A helical surface that mixes small hydrophobic side chains with charged ones poses an awkward problem: a binder has to cover the greasy parts without burying a charge that has no partner. Here that surface belongs to a DUF86 domain-containing protein from Pseudomonadota, and the binder is a nanobody. Every structure and outcome below is computed, and none has been measured.

The target sequence: MARKVDHTLHDILEAIERVESVTSGKTLAEFEASWQLRYIVQRAIEIISEASRRIPAELQAAHPEIPWRKVMAIGNVLRHEYHGLSDKVIWGVVIDELPKLKIAIAAIASMLEK

The starting nanobody: QVKLEESGGGLVQAGRSLRLSCAASEHDPRISVKGWFRQAPGKERESVAVISVGGGVTSYADSVKGRFTISRDNAKKTLYLQMNSLKPEDTAVYYCAAINTKRLGLSSWGQGTQVTVSS

Co-folded model of the target and the binder:
């Protein structure tokens, strides 16, 4: 249990940090103009979404400020919808939601350390 | 690793306030999240409040929202927890943590400070 959960938490944190690395100092307009940046961000959000499904529900309940259902669902939307989500919506996830998720995941990971 | 020292705990009457401090021995650029955790006797440790190193993002346990405020002072390398309207259920040992998001398991923890809230 704890070891599998540690791997899941690490994958999420790594994906968020990669997004932070490539989006630091960028604007929405720059995001809209760069297919490479959009591709990296979309893939990272897919990884985050899939990994979040493996977080035990009791740990998710400890952080109700995170819209877990939406986090778990967004990867499926990105993979399977012809038009997916707009660039503005994805950018909003990057700017407004990933920072909240990062601190929540970090807190969960800390509670599991000995 | 960063060494953390908590202070400010004690015995207080319900409805009153305390301010916890957590001094860090050094700046560590690998630390991107800091937080306060607590453990009451016979219970598992729980997250109370966390903050990004930049200070722009915070998260609180539902049980403390509106009553507790996490903050930091970069110049003093100190993390704070302002605890208002204290309740007996806030009684716990409070721990400060500097979370290493790149190497889970290498986070730094303080020794803890006791907060006891009487009726």
């Amino acid at each position: 249990m704890a070891r599998k959960v540690d791997h899941t938490l690490h994958d999420i944190l790594e994906a968020i940090e990669r997004v932070e690395s490539v989006t630091s100092g960028k604007t929405l307009a720059e995001f809209e103009a760069s297919w490479q940046l959009r591709y990296i961000v979309q893939r990272a959000i897919e990884i985050i979404s899939e990994a979040s499904r493996r977080i035990p529900a009791e740990l998710q309940a400890a952080h109700p400020e995170i819209p877990w259902r939406k986090v778990m669902a967004i990867g499926n939307v990105l993979r399977h919808e012809y038009h997916g989500l707009s660039d503005k919506v994805i950018w909003g996830v990057v700017i407004d939601e990933l920072p909240k998720l990062k601190i929540a995941i970090a807190a969960i990971a800390s509670m599991l350390e000995k | 690793q960063v060494k953390l020292e908590e202070s400010g705990g004690g015995l207080v009457q319900a409805g009153r306030s305390l301010r916890l401090s957590c001094a860090a021995s050094e700046h560590d650029p690998r630390i991107s999240v800091k937080g306060w955790f607590r453990q009451a006797p016979g219970k598992e440790r729980e997250s109370v409040a966390v903050i990004s190193v930049g200070g722009g993002v915070t998260s609180y346990a539902d049980s403390v929202k509106g009553r507790f405020t996490i903050s930091r002072d970069n110049a003093k390398k100190t993390l704070y927890l302002q605890m208002n309207s204290l309740k007996p259920e806030d009684t716990a040992v409070y721990y400060c943590a500097a979370i290493n998001t790149k190497r889970l398991g290498l986070s730094s923890w303080g020794q803890g400070t006791q907060v006891t809230v009487s009726s």

Numbering is sequential along each chain, with no antibody scheme applied. In the starting model, the nanobody's V33 (CDR1) and V50, V57 and S59 (CDR2) gather around target I103. Framework F37 and W109 cover target S110, while CDR3 reaches target L13, E17 and E113. Mutations always refer to the nanobody, and each variant is built on and compared with the current lead, initially this design.

The first variant is S59D/G105D/S107A. S59 rests on target I103, while in CDR3, G105 grazes target E113 and S107 hydrogen-bonds to it. The predicted annotation is strongly affinity-reducing. No reliable pose emerges. Adding a carboxylate near E113 while removing a hydrogen-bond donor could be costly, but the three mutations cannot be separated.

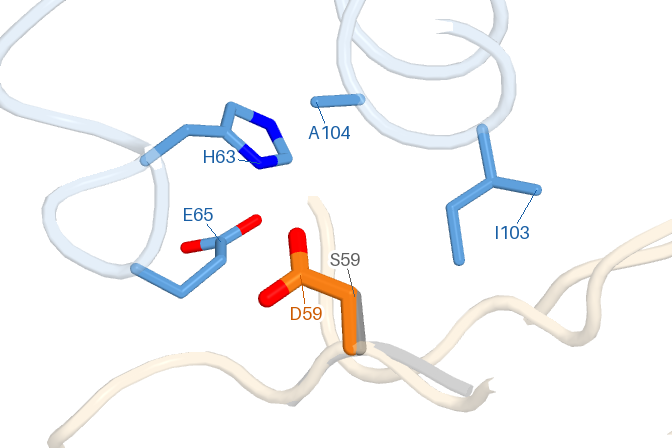
S59D overlaid on the earlier pose near target H63, E65 and I103, with the old side chain gray, the new one orange and target residues blue. Throughout, dashed lines are the polar contacts of just the one model drawn; some don't hold up in repeat predictions, and the text doesn't count them.

T58P changes a CDR2 threonine that only brushes target I103. What it does to predicted binding, relative to the current lead, is reduce it. The proline makes no lasting contact, V33 loses target I103, and V57 loses target P99 and K100. A constrained backbone probably displaces the neighbors.

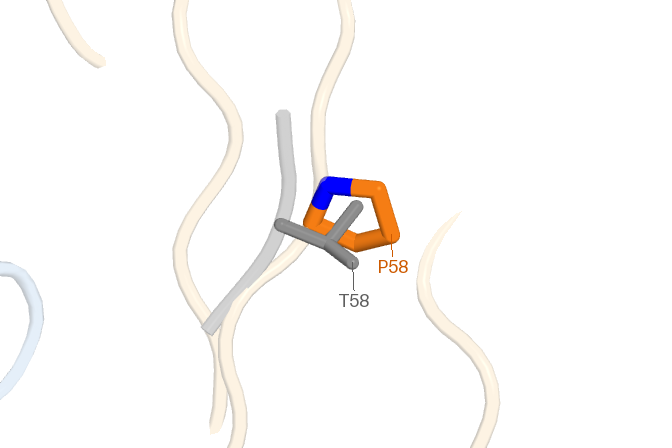
T58P, with the old binder overlaid on the new pose and no target residue near enough to draw.

In S32N/V50I/T101A, the original S32 of CDR1 skims target E17 and K102, V50 sits on target I103 and A107, and T101 of CDR3 touches target L13 and hydrogen-bonds to E17. With these mutations, modelled binding weakens sharply. The complex has no dependable pose, so crowding at position 50 and the missing hydroxyl at 101 are only possibilities.

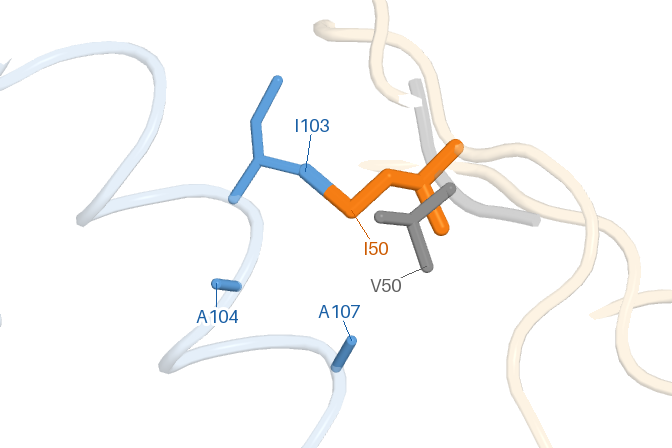
V50I beside target I103, A104 and A107.

T58I returns to the threonine at the edge of target I103. This variant is a drop, predicted to bind far worse, and it cannot be placed with confidence. Since proline also loses here, threonine may support the local structure of CDR2.

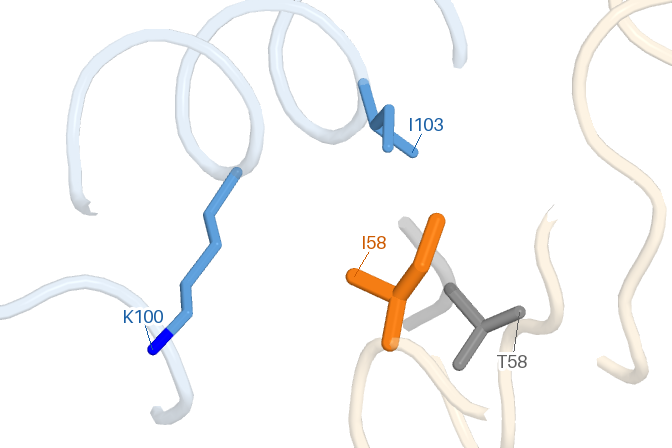
T58I with target K100 and I103.

V57P/T101S alters the valine lying across target P99, K100 and I103, and the threonine bonded to target E17. The computed annotation is strongly affinity-reducing, again without a trustworthy pose. Serine keeps a hydroxyl, which makes me suspect the proline, though neither mutation is tested alone.

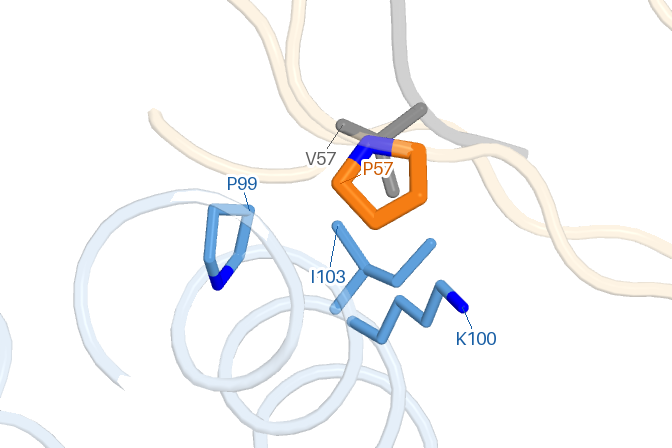
V57P overlaid on the earlier pose, with target P99, K100 and I103.

S59G removes the small side chain resting on target I103. Its predicted effect is to reduce binding greatly. With no credible pose to inspect, I can only infer that the lost contact or the extra backbone freedom unsettles CDR2.

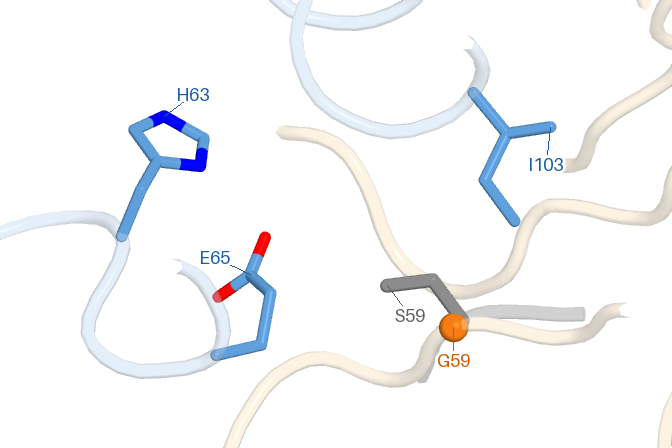
S59G near target H63, E65 and I103.

L106D replaces a CDR3 leucine that hardly reaches target E113. With L106D, predicted binding improves, and this becomes the current lead. The aspartate has no persistent target contact, but nanobody K102 now lies against target E17, and L104 leaves target H10. The benefit looks indirect: a polar residue may suit this position and let the loop settle differently.

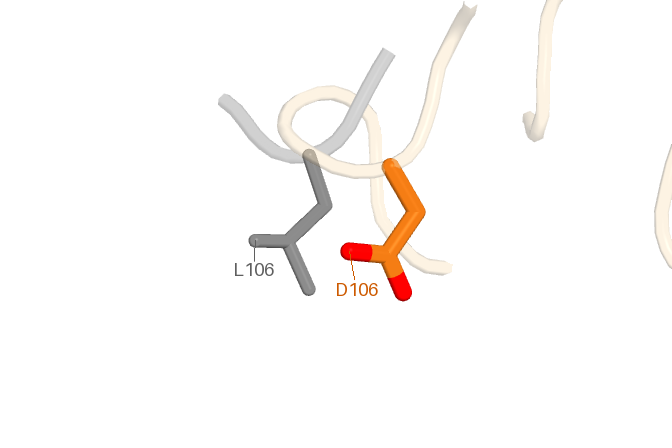
L106D, with no target residue within drawing range.

L104I/S107N also lies in CDR3. In the current lead, L104 touches target A109 and E113, and S107 has no stable partner. The variant is a keeper, expected to bind better, and both mutations carry forward. I104 adds target H10 and L13 to those contacts, and N107 hydrogen-bonds to target S110. Framework F37 also packs against S110, and R45 bonds to its backbone. Asparagine's longer reach plausibly helps, though this variant alone cannot assign credit.

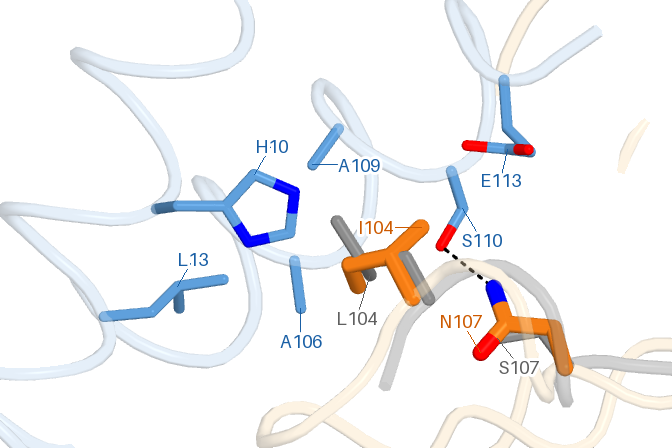
L104I/S107N with target H10, L13, A109, S110 and E113.

S59F/I99H changes the serine on target I103 and a CDR3 isoleucine in glancing contact with target A106 and S110. The predicted annotation is strongly affinity-reducing. F59 reaches target H63 and E65 as well as I103, and H99 rests on A106, but V50 loses target A107 and nanobody K102 loses target E17. The rings may hold the surfaces slightly out of register.

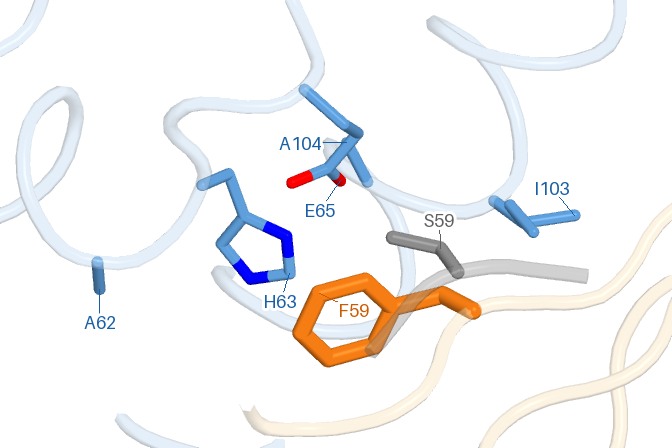
S59F among target A62, H63, E65, I103 and A104.

I99L/G105Y changes that isoleucine again, along with the glycine grazing target E113. What it does to modelled binding is reduce it substantially. L99 meets target A106 and S110, while Y105 hydrogen-bonds to target D6 and spreads over A109, L112 and E113. However, N107 trades target S110 for E113, R45 loses its bond to S110, and V50 leaves target A107. The new contacts apparently fail to pay for the rearrangement.

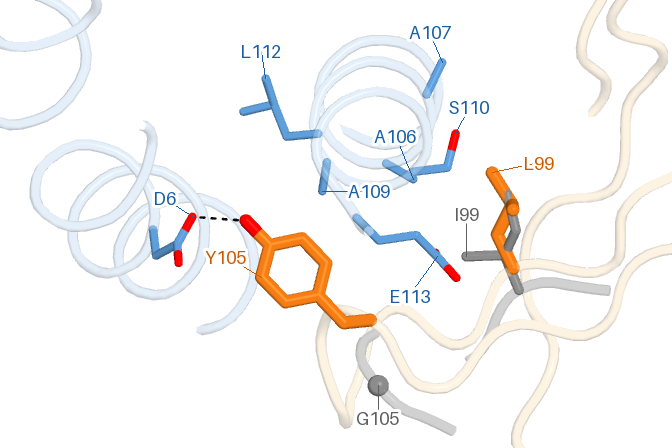
I99L/G105Y with target D6, A106, A109, S110, L112 and E113.

I104L restores leucine where isoleucine touches target H10, L13, A109 and E113. With I104L, predicted binding holds steady, and the lead keeps isoleucine. Leucine covers target L9, H10 and A109. N107 and the G105 backbone gain bonds to target E113, while R45 loses its bond to S110. Either isomer seems to serve, which points to S107N as the source of the earlier gain.

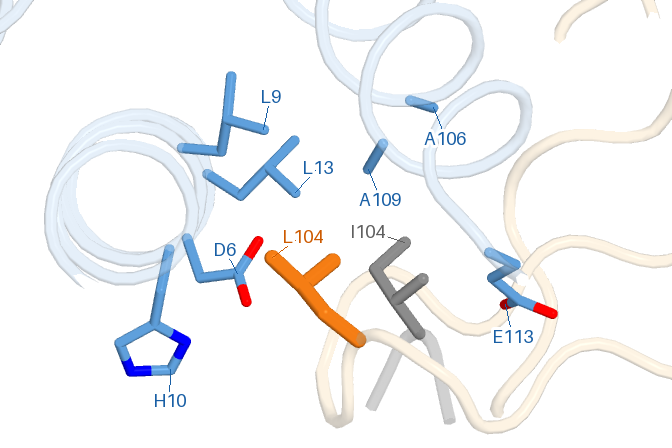
I104L with target L9, H10, L13, A109 and E113.

V57T swaps a methyl for a hydroxyl in the side chain on target P99, K100 and I103. It is a drop, computed to bind far worse. Threonine keeps the same partners, although the contacts of R45 with target S110 and V50 with target A107 disappear. Desolvating the hydroxyl may cost something in this setting, but the contacts do not explain so large a loss.

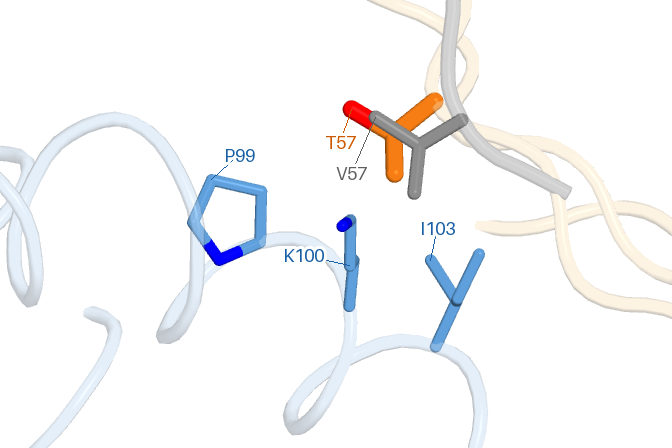
V57T against target P99, K100 and I103.

T101I/I104L pairs the leucine reversion, at the position spanning target H10 to E113, with replacement of the threonine that bonds to target E17 and touches target K102. The predicted annotation is affinity-neutral, so the lead stands. I101 packs against both of those partners, L104 retains only target A109, and R45 loses its bond to S110. Packing can apparently substitute for the hydrogen bond at position 101.

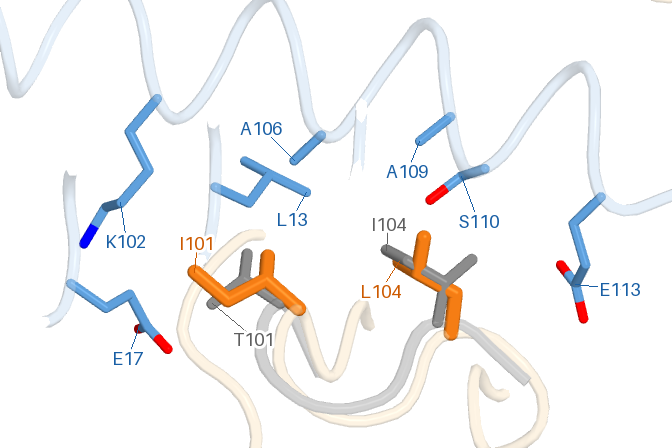
T101I/I104L with target L13, E17, K102, A109 and E113.

S52D/V57T/D106K changes a CDR2 serine just touching target I103, the valine on target P99, K100 and I103, and the aspartate that lacks a steady partner. Its effect on predicted binding is to improve it, and all three mutations enter the current lead. D52 forms a salt bridge with target K102, despite the like charge of target E20 nearby. T57 keeps valine's contacts, and V50 loses target A107. The K106 backbone and N107 bond to target E113, and the backbone of nanobody K102 bonds to target H10. Because V57T alone does badly, the gain presumably comes from S52D, D106K or both, which may also change how threonine is tolerated.

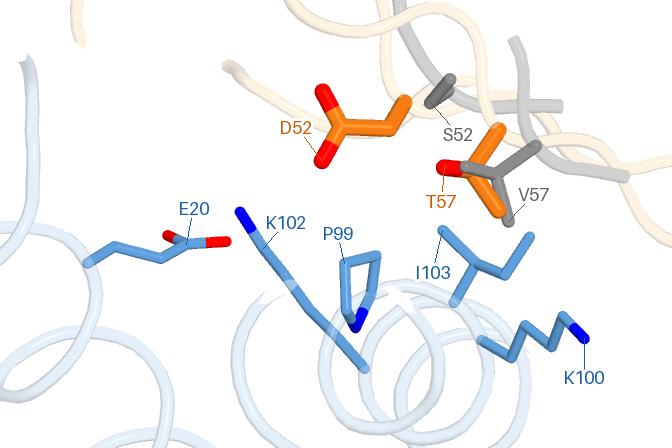
S52D/V57T with target E20, P99, K100, K102 and I103.

V50I/I99F/G105V enlarges the residues on target I103, on A106 and beside E113, respectively. With these, modelled binding weakens greatly. I50 adds target A107, F99 stays on A106, and V105 finds no lasting partner. Framework S47 loses target M111, and nanobody K102 loses both its bond to target H10 and its salt bridge with E17. The combined bulk probably shifts CDR3.

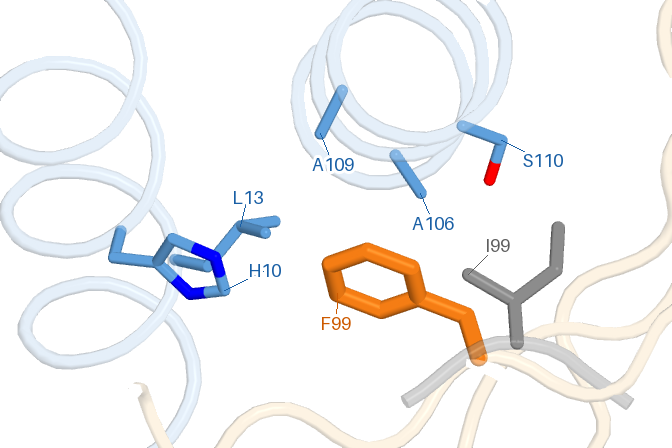
I99F near target H10, L13, A106, A109 and S110.

R103N replaces a CDR3 arginine with no regular target contact. It offers no gain and no loss in predicted binding, and arginine stays. Asparagine is equally unengaged, consistent with a position facing away from the target, although R45 loses its bond to target S110.

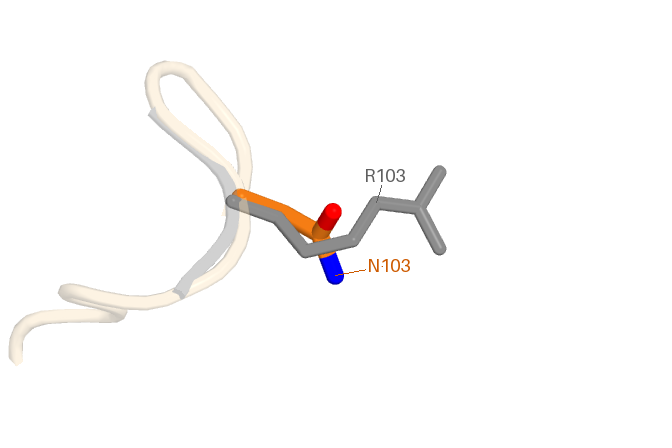
R103N, with no target residue close enough to show.

T57W/S59G/T101I changes the threonine on target P99, K100 and I103, the serine on I103, and the threonine touching target L13 and bonded to E17. The predicted annotation is affinity-reducing. W57 reaches target D96 and keeps P99 and K100 but leaves I103. V33 also loses I103, G59 scarcely meets it, and I101 packs on L13 and E17. Uncovering I103 is a likely cause, in keeping with S59G alone.

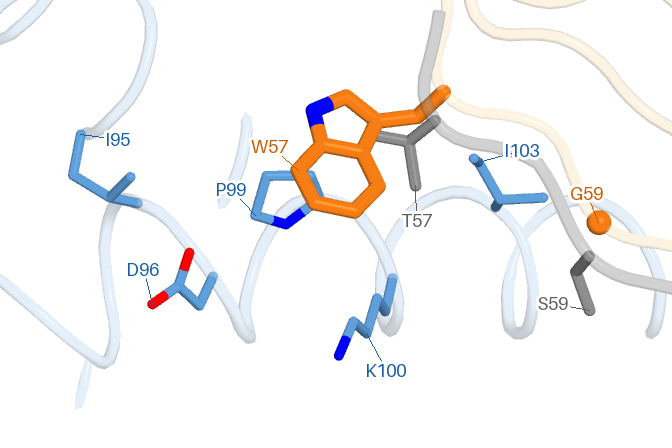
T57W/S59G with target I95, D96, P99, K100 and I103.

The best design overall therefore carries S52D/V57T/L104I/L106K/S107N relative to the start. It has a confidently modelled interface and is predicted to bind far better than the starting nanobody.

Its sequence: QVKLEESGGGLVQAGRSLRLSCAASEHDPRISVKGWFRQAPGKERESVAVIDVGGGTTSYADSVKGRFTISRDNAKKTLYLQMNSLKPEDTAVYYCAAINTKRIGKNSWGQGTQVTVSS

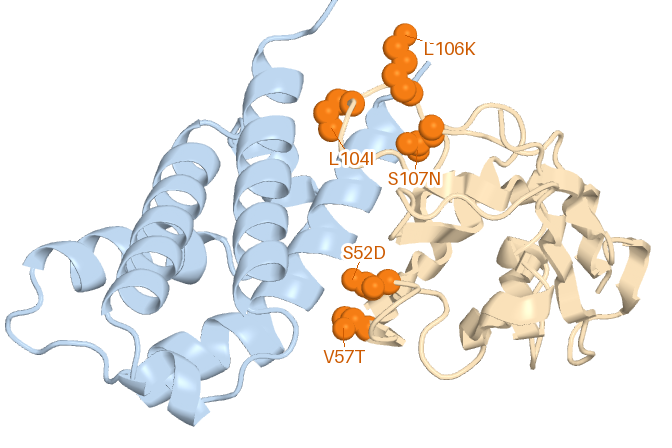
The final complex, with the target pale blue, the nanobody pale orange and side chains that differ from the start as orange spheres.

The predictions favor compact side chains around target I103, supplied by nanobody V33, V50, S59 and position 57, with T58 retained beside them. Threonine at 57 succeeds only alongside D52 and K106. Charged partners flank this patch in the best model, with D52 facing target K102 and nanobody K102 facing target E17. Position 101 accepts threonine or isoleucine, and 104 accepts either leucine or isoleucine against target A109. Toward the target's C terminus, the models favor asparagine at 107 for hydrogen bonding to S110 and E113, supported by framework F37, R45 and W109, and a charged residue over leucine at 106.

They disfavor replacing T58, removing the serine side chain at 59, or putting proline into CDR2. Every variant that alters V50, I99 or G105 also loses, though always with other mutations present, so that warning is less certain. Large aromatic residues can reach more of this target, but none of the variants introducing one is predicted to bind better.